The surface covered by this nanobody spans helices, strands and loops of a bacterial DUF1330 domain-containing protein. It mixes nonpolar and aromatic patches with charged arginines and glutamates, and offers exposed backbone for hydrogen bonding.

Target sequence: MSAYVVMIRERTLDQAEMTQYAKLATLAREGHEITPLVRYGALEVLEGANVEGCLIHQFPTTKDAQNWYHSAKYQEAVKHRHKGAKYSVLIVEGVEG

Starting nanobody: QVQLVESGGGVVQPGRSLRLSCAASGFTSSDDRMGWYRQAPGKQRELVASIQIRTGLTNYADSVKGRFTISRDNSKNTMYLQMNSLKPEDTAVYYCATETIPDGLFGTILHWGQGTQVTVSS

In silico complex, binder last:
Amino acid sequence: MSAYVVMIRERTLDQAEMTQYAKLATLAREGHEITPLVRYGALEVLEGANVEGCLIHQFPTTKDAQNWYHSAKYQEAVKHRHKGAKYSVLIVEGVEG
Amino acid sequence: QVQLVESGGGVVQPGRSLRLSCAASGFTSSDDRMGWYRQAPGKQRELVASIQIRTGLTNYADSVKGRFTISRDNSKNTMYLQMNSLKPEDTAVYYCATETIPDGLFGTILHWGQGTQVTVSS
Repeated sequence: MSAYVVMIRERTLDQAEMTQYAKLATLAREGHEITPLVRYGALEVLEGANVEGCLIHQFPTTKDAQNWYHSAKYQEAVKHRHKGAKYSVLIVEGVEG
Repeated sequence: QVQLVESGGGVVQPGRSLRLSCAASGFTSSDDRMGWYRQAPGKQRELVASIQIRTGLTNYADSVKGRFTISRDNSKNTMYLQMNSLKPEDTAVYYCATETIPDGLFGTILHWGQGTQVTVSS
């Protein structure tokens, strides 16, 4: 079962920190199988609070997504994301295709 | 590289209107998003309105919905923010920005103009 990491940026707080996050998070993908599906493309908020953007990455399994998120390199990157923006981040299991 | 020049800021009374302009020169991608951000004293910058270049899809902060309108003139590569029914809480420096998605990155990169002051006071 494929797994999906969904990241919703609600508000940017500090762009310098987000720039650091972006650089370090890119390095943190080494050694992980990650398929980008949505990379902050055009979005429309149909209901609920306004959000700035959405990223969706596909992983082969939930365990693979967890391994990426808890990796040492990603955990270093995420400190900058926590300072730089308000996000909602989740792993969700897909259906069989 | 894109260069952004804002104009149209000023001092106005509550309830009045202003129209901000942002002239963009240099490369923009159809995948880029343009927008207006504002920063009031003591606060962080916040997105006010955005427009996606390819689709024209727009988004607005709740605080400005129904009062502000973002638009883009494709022939002049110019973005506008029509600000109606201005309130004192709209007082801020307004920045034109482009948001690009570099290959291989999880985040985005914002490029800013220098900003234009909008002051709403009686």

All structures and binding effects here are computed, not measured. Numbering runs sequentially along each chain, without an antibody scheme. Each mutant is built on the best design so far. Swapped residues always belong to the binder, mostly in its longest binding loop, CDR3, and the residues they touch belong to the target.

## Mutant 1: positions 33, 99 and 110

The swaps are arginine 33 to serine, glutamate 99 to glutamine and leucine 110 to histidine. In CDR1, Arg33 hydrogen-bonds to Glu52's backbone. In CDR3, Glu99 forms a salt bridge with Arg9, and Leu110 rests against Gln15. Is the predicted effect a gain, a loss or neutral?

Result: A loss. No reliable pose emerges. Giving up the salt bridge may contribute, but the three swaps cannot be separated.

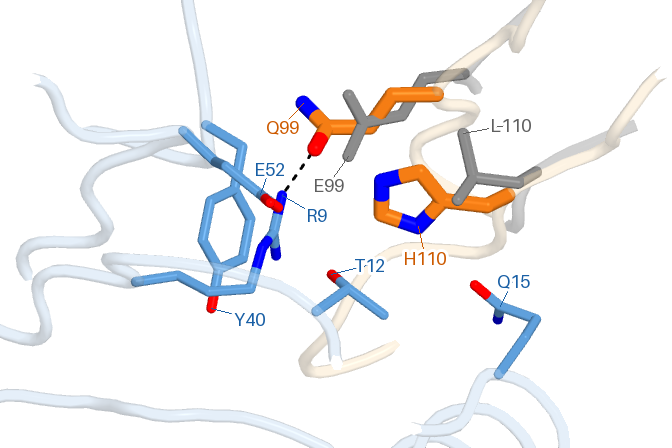
Leucine 110 to histidine and glutamate 99 to glutamine near Gln15 and Arg9, with old side chains gray, new ones orange and target residues blue. These views use one predicted model apiece and draw its polar contacts as dashes; the description keeps to bonds found in a majority of the models.

## Mutant 2: position 59

In CDR2, Asn59 hydrogen-bonds to the backbone of Leu43 and Val45. How is asparagine 59 to serine predicted to fare?

Result: About equally, and asparagine stays. The shorter serine loses both bonds and only grazes Asn50, suggesting that they add little net stability.

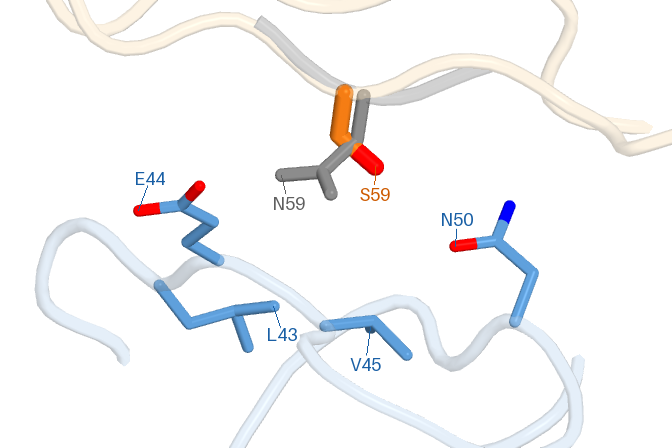
Asparagine 59 to serine, with target Leu43, Val45 and Asn50.

## Mutant 3: position 108

In CDR3, Thr108 hydrogen-bonds to Arg9 and touches Tyr40. Should threonine 108 to phenylalanine be expected to gain binding?

Result: Yes, a gain is predicted, and the swap is kept. The ring lies against Arg9, Met18 and Tyr40, while the binder's Phe106 picks up Met7. Burying more nonpolar surface probably outweighs the lost hydrogen bond.

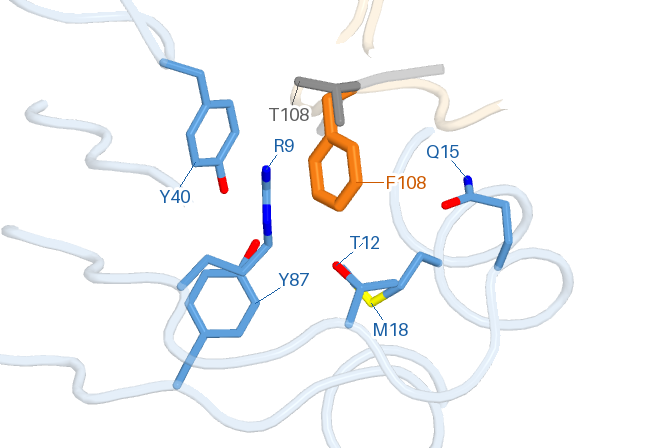
Threonine 108 to phenylalanine, with target Arg9, Met18 and Tyr40.

## Mutant 4: positions 57, 105 and 109

Leu57 covers Ala42, Leu43 and Glu44, Leu105 contacts Ala22 and Arg39, and Ile109 brushes Gln15. Does combining leucine 57 to glutamate, leucine 105 to glutamine and isoleucine 109 to tyrosine help, hurt or change nothing?

Result: It hurts predicted binding badly, leaving no dependable pose. Two greasy side chains turn polar, and Glu57 may repel the target's Glu44, though neither cause is isolated.

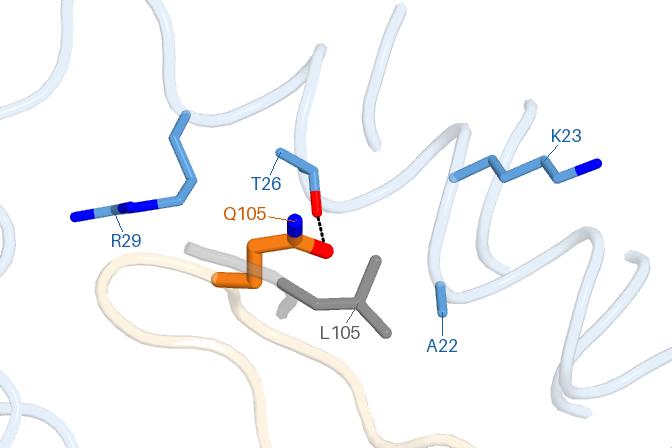
Leucine 105 to glutamine, with target Ala22, Lys23 and Thr26.

## Mutant 5: position 33

Arg33 bonds to Glu52's backbone but sits near another positive charge, the target's Arg9. Is arginine 33 to histidine a predicted gain, a loss or neutral?

Result: A large loss, with an uncertain pose. Arginine's reach and hydrogen bonding may be worth more than any relief from repulsion.

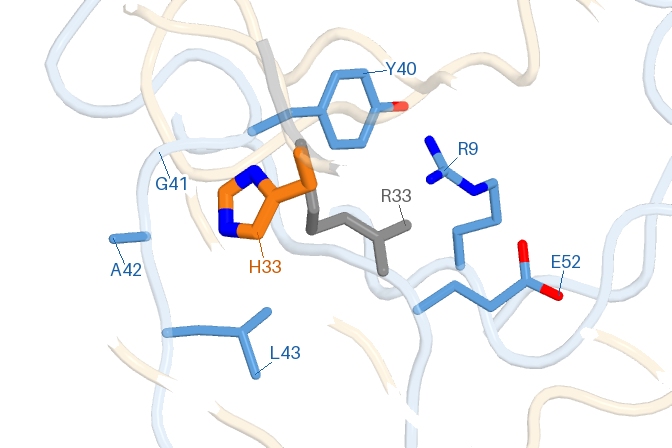
Arginine 33 to histidine, laid onto the earlier pose, with target Arg9 and Glu52.

## Mutant 6: position 108

Phe108 nestles against Arg9, Met18 and Tyr40. How does phenylalanine 108 to tryptophan compare with the best design so far?

Result: It is predicted to fare far worse, and cannot be placed reliably. The site may have room for one ring but not two fused ones.

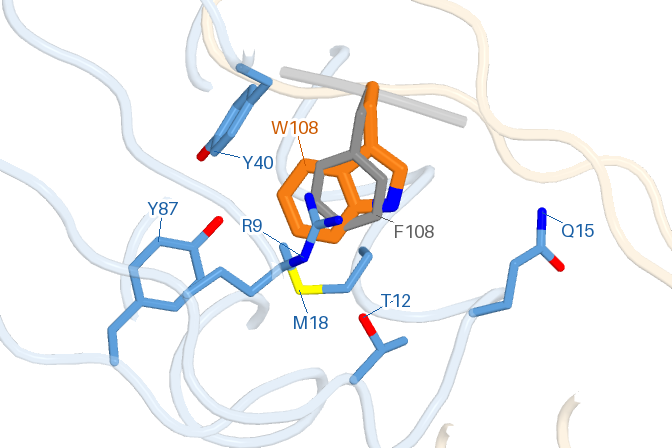
Phenylalanine 108 to tryptophan, with target Arg9, Met18 and Tyr40.

## Mutant 7: positions 101, 105 and 106

Ile101 touches Arg39 and Tyr40, Leu105 meets Ala22 and Arg39, and Phe106 sits among residues including Met7, Tyr21, His57 and Trp68. Do isoleucine 101 to methionine, leucine 105 to valine and phenylalanine 106 to leucine together gain binding?

Result: No, predicted binding drops sharply, with no clear pose. All three stay hydrophobic, so shape probably matters as well as greasiness.

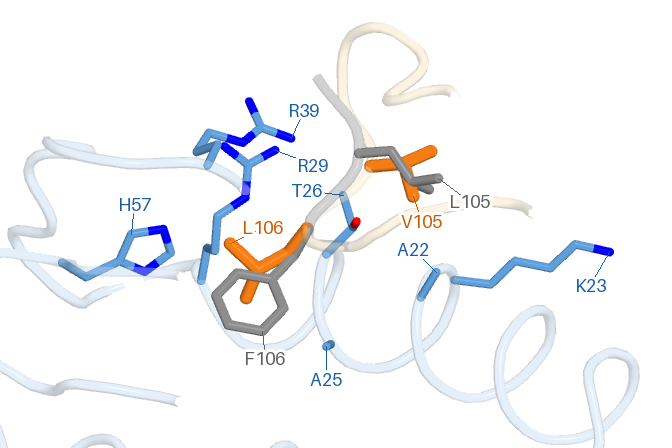
Phenylalanine 106 to leucine and leucine 105 to valine, with target Ala22, Ala25 and His57.

## Mutant 8: positions 57, 104 and 108

Leu57 spans Ala42 to Glu44, Gly104 makes a backbone hydrogen bond with Arg29, and Phe108 contacts Arg9, Met18 and Tyr40. Are leucine 57 to isoleucine, glycine 104 to aspartate and phenylalanine 108 to threonine jointly helpful, harmful or neutral?

Result: Harmful to predicted binding. Ile57 retains only Glu44, Asp104 merely skims Thr26, and Thr108 gives up Met18. Undoing the earlier gain at 108 likely contributes.

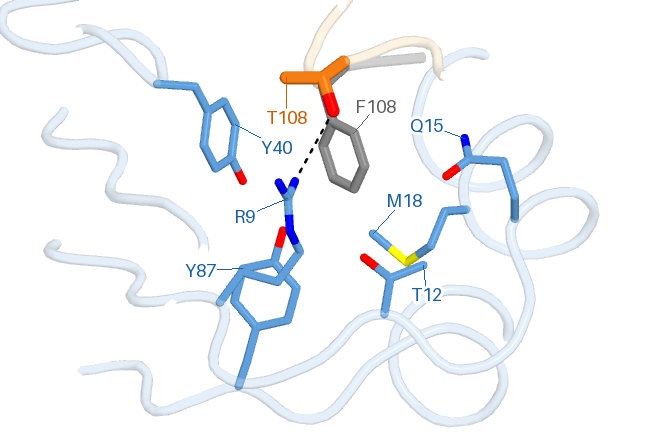
Phenylalanine 108 to threonine, with target Arg9, Met18 and Tyr40.

## Mutant 9: position 106

Phe106 touches Met7, Tyr21, Ala25, Thr26, Arg29, His57 and Trp68. Taken alone, is phenylalanine 106 to leucine a gain, a loss or neutral?

Result: A predicted loss. Leucine keeps Ala25, Thr26 and His57 but misses the rest. Despite new contacts elsewhere in CDR3, this pocket seems to prefer the larger, flatter ring.

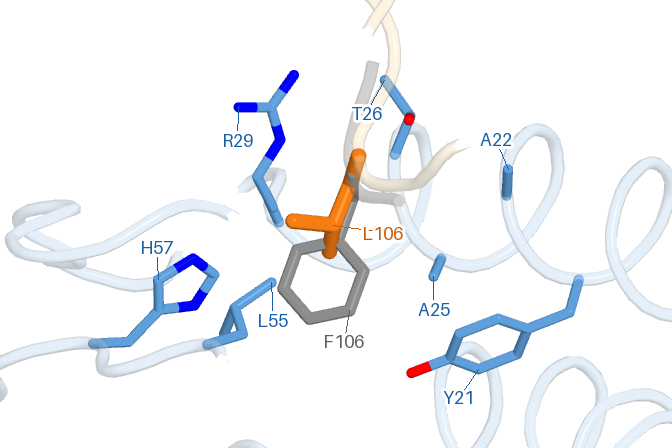
Phenylalanine 106 to leucine, with target Tyr21, Ala25 and His57.

## Mutant 10: positions 57, 108 and 109

Leu57 lies along Ala42 to Glu44, Phe108 meets Arg9, Met18 and Tyr40, and Ile109 grazes Gln15. How does a mutant with leucine 57 to isoleucine, phenylalanine 108 to threonine and isoleucine 109 to tyrosine fare?

Result: Worse, by prediction. Contacts with Ala42, Leu43 and Met18 vanish at the swapped positions, and Tyr109's faint touch on Gln15 and Thr19 apparently cannot compensate.

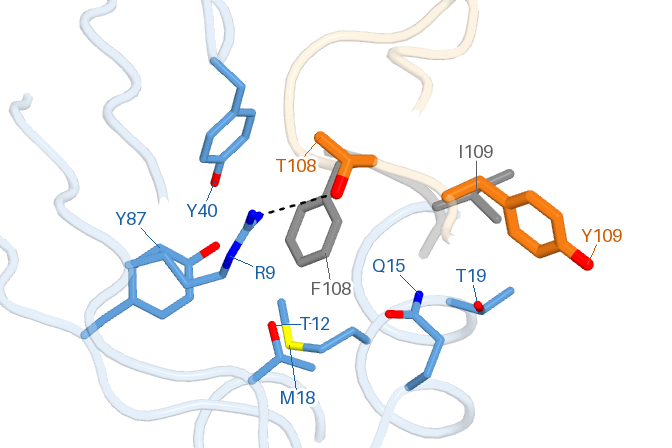
Phenylalanine 108 to threonine and isoleucine 109 to tyrosine, with target Gln15, Met18 and Thr19.

## Mutant 11: position 110

Leu110 rests on Thr12 and Gln15, with a backbone hydrogen bond to the latter. Should leucine 110 to isoleucine count as a gain?

Result: No, predicted binding is neutral, and leucine stays. Isoleucine makes the same contacts, so the branching seems unimportant here.

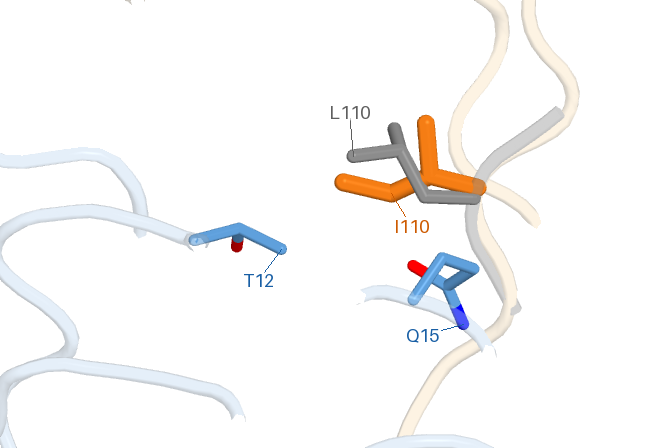
Leucine 110 to isoleucine, with target Thr12 and Gln15.

## Mutant 12: position 108

Phe108 presses against Arg9, Met18 and Tyr40. Does phenylalanine 108 to serine help, hurt or make no difference?

Result: It hurts predicted binding severely. Like threonine, serine bonds to Arg9 and touches Tyr40 but misses Met18, probably leaving the site underfilled.

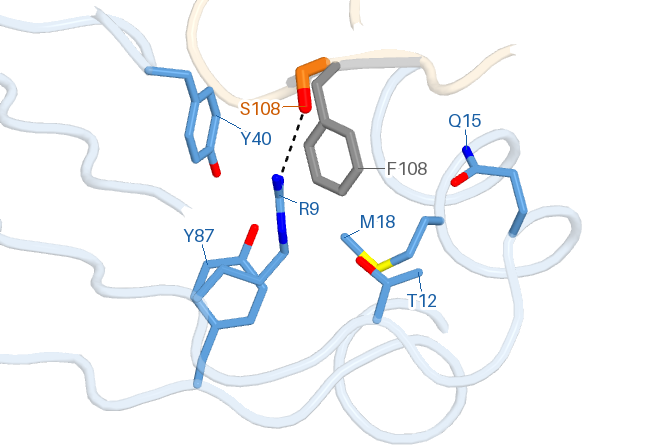
Phenylalanine 108 to serine, with target Arg9, Met18 and Tyr40.

## Mutant 13: position 52

In CDR2, the binder's Gln52 touches Ala42. Is glutamine 52 to phenylalanine a gain, a loss or neutral?

Result: A large predicted gain, making this the best design so far. Phe52 covers Ala42 and Leu43, and the binder's Thr55 now reaches Ala42, though its Gln44 leaves Leu13. A ring likely suits this nonpolar stretch of loop better than a polar amide.

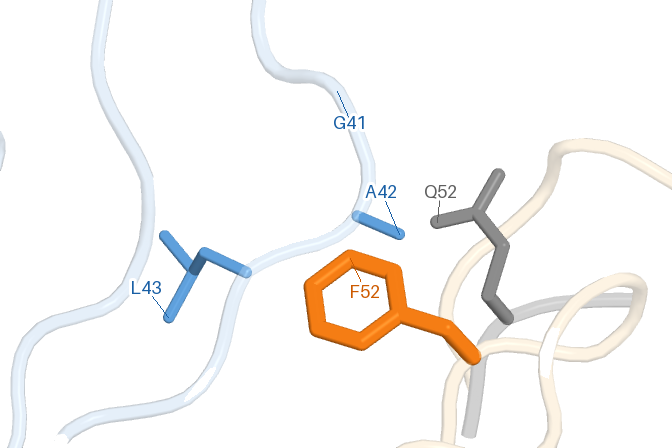
Glutamine 52 to phenylalanine, with target Gly41, Ala42 and Leu43.

## Mutant 14: positions 100, 108 and 109

Thr100 has no lasting contact, Phe108 now engages Thr12 and Gln15 besides Arg9, Met18 and Tyr40, and Ile109 skims Gln15. How do threonine 100 to glutamate, phenylalanine 108 to threonine and isoleucine 109 to tyrosine fare together?

Result: Far worse in predicted binding. Glu100 finds no partner, Tyr109 rests on Thr19, and Thr108 keeps only Arg9 and Tyr40. New bonds to the target's Glu52 do not rescue the mutant, and losing the ring is a plausible contributor.

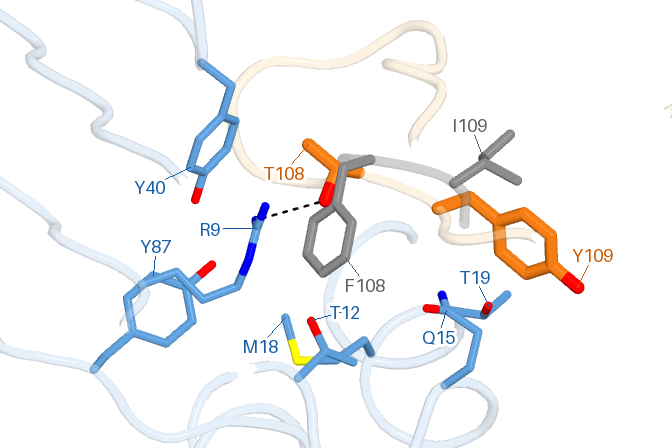
Phenylalanine 108 to threonine and isoleucine 109 to tyrosine, with target Thr12, Met18 and Thr19.

## Mutant 15: positions 52, 105 and 107

Phe52 covers Ala42 and Leu43, Leu105 now sits among Arg29, Ile34, Pro36 and His57, and Gly107 brushes Ala22 and Tyr40. Do phenylalanine 52 to tyrosine, leucine 105 to isoleucine and glycine 107 to tyrosine add up to a gain?

Result: No, they lose predicted binding. Tyr107 gains broad contact, including Tyr21, Leu55 and His57, but Ile105 nearly disengages and Tyr52 trades Leu43 for Gly41. The new bulk in CDR3 may displace its neighbors.

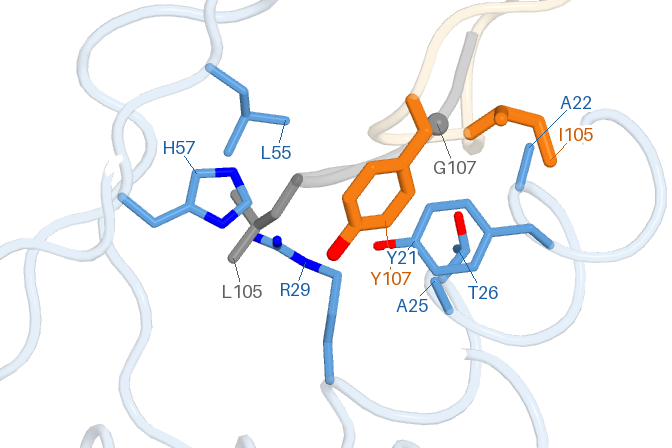
Leucine 105 to isoleucine and glycine 107 to tyrosine, with the old binder laid onto the new pose beside target Tyr21, Leu55 and His57.

## Mutant 16: position 52

Phe52 lies over Ala42 and Leu43. Is phenylalanine 52 to tryptophan helpful, harmful or neutral?

Result: Neutral, by prediction, so phenylalanine stays. Tryptophan touches the same residues, suggesting that extra bulk fits here but earns nothing.

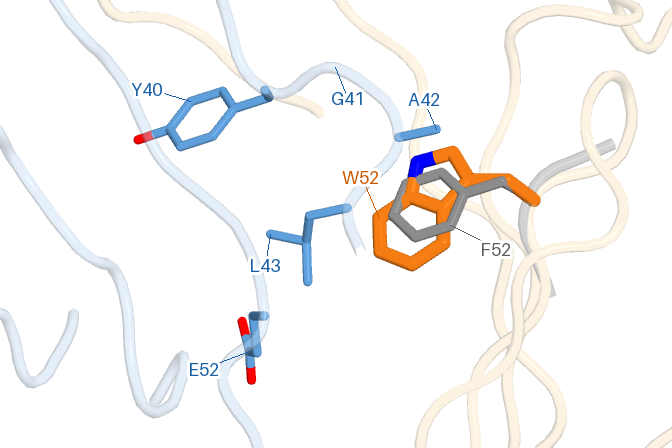
Phenylalanine 52 to tryptophan, with target Ala42 and Leu43.

## Mutant 17: positions 31, 104 and 109

In CDR1, Asp31 has no stable contact, while Gly104 now makes a backbone hydrogen bond with Arg39 and Ile109 grazes Gln15. Are aspartate 31 to isoleucine, glycine 104 to aspartate and isoleucine 109 to tyrosine together a gain, a loss or neutral?

Result: A predicted gain, and all three are kept. Their own contacts hardly change and do not explain it. The benefit may be indirect, since the binder's Asp103 gains a salt bridge with Arg39 and its framework Tyr37 bonds to Glu52. No single swap can take the credit.

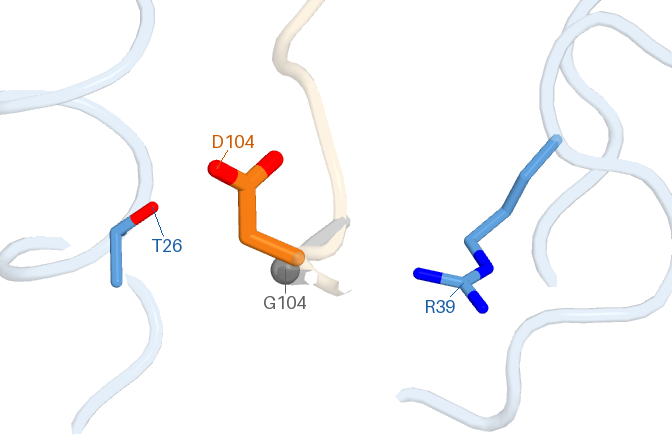
Glycine 104 to aspartate, with target Thr26 and Arg39.

## Mutant 18: positions 33, 59 and 108

Arg33 leans on Glu52, Asn59 bonds to the backbone of Leu43 and Val45, and Phe108 touches Arg9, Thr12, Met18 and Tyr40. How does combining arginine 33 to asparagine, asparagine 59 to lysine and phenylalanine 108 to glutamate fare?

Result: It is predicted to fare far worse, with no trustworthy pose. That fits the sensitivity of positions 33 and 108 to single swaps.

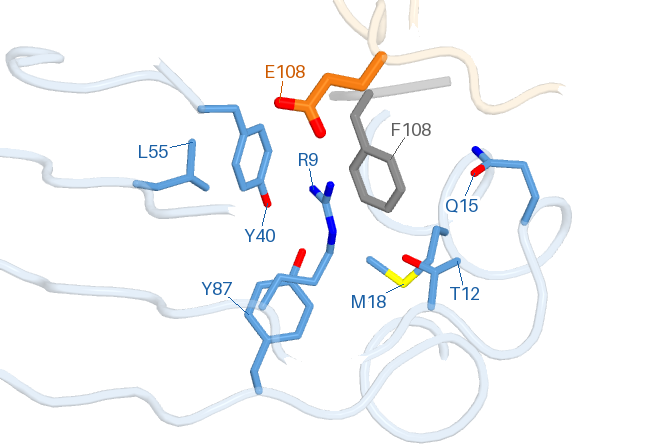
Phenylalanine 108 to glutamate, laid onto the earlier pose, with target Arg9, Met18 and Tyr40.

## What this target wants

Mutant 17 is the best overall, with a confidently modelled interface and far better predicted binding than the start. It carries Ile31, Phe52, Asp104, Phe108 and Tyr109.

Final sequence: QVQLVESGGGVVQPGRSLRLSCAASGFTSSIDRMGWYRQAPGKQRELVASIFIRTGLTNYADSVKGRFTISRDNSKNTMYLQMNSLKPEDTAVYYCATETIPDDLFGFYLHWGQGTQVTVSS

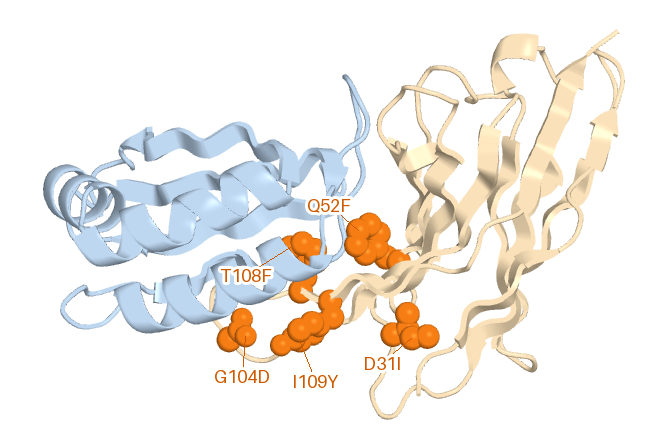
The final complex, with the target pale blue, the binder pale orange and side chains that differ from the start as orange spheres.

The predictions favor three well-fitted aromatic side chains on the binder. Position 52 covers the target's Ala42 and Leu43 about equally well with phenylalanine or tryptophan. Position 106 prefers phenylalanine to leucine in the pocket lined by Met7, Tyr21, His57 and Trp68. Position 108, against Arg9, Met18 and Tyr40, wants phenylalanine over either small polar residues or the bulkier tryptophan.

Around these anchors, the predictions favor keeping the binder's Arg33, despite its like-charged neighbor. The best design also retains Leu57 and Leu105 for packing, and pairs Glu99 and Asp103 with the target's Arg9 and Arg39, although none of these four is tested alone. Ile31, Asp104 and Tyr109 are supported only as a group, while serine at 59 and isoleucine at 110 are tolerated. The main things to avoid are shrinking the CDR3 anchors, overfilling position 108, and trading a well-packed ring for a hydrogen bond.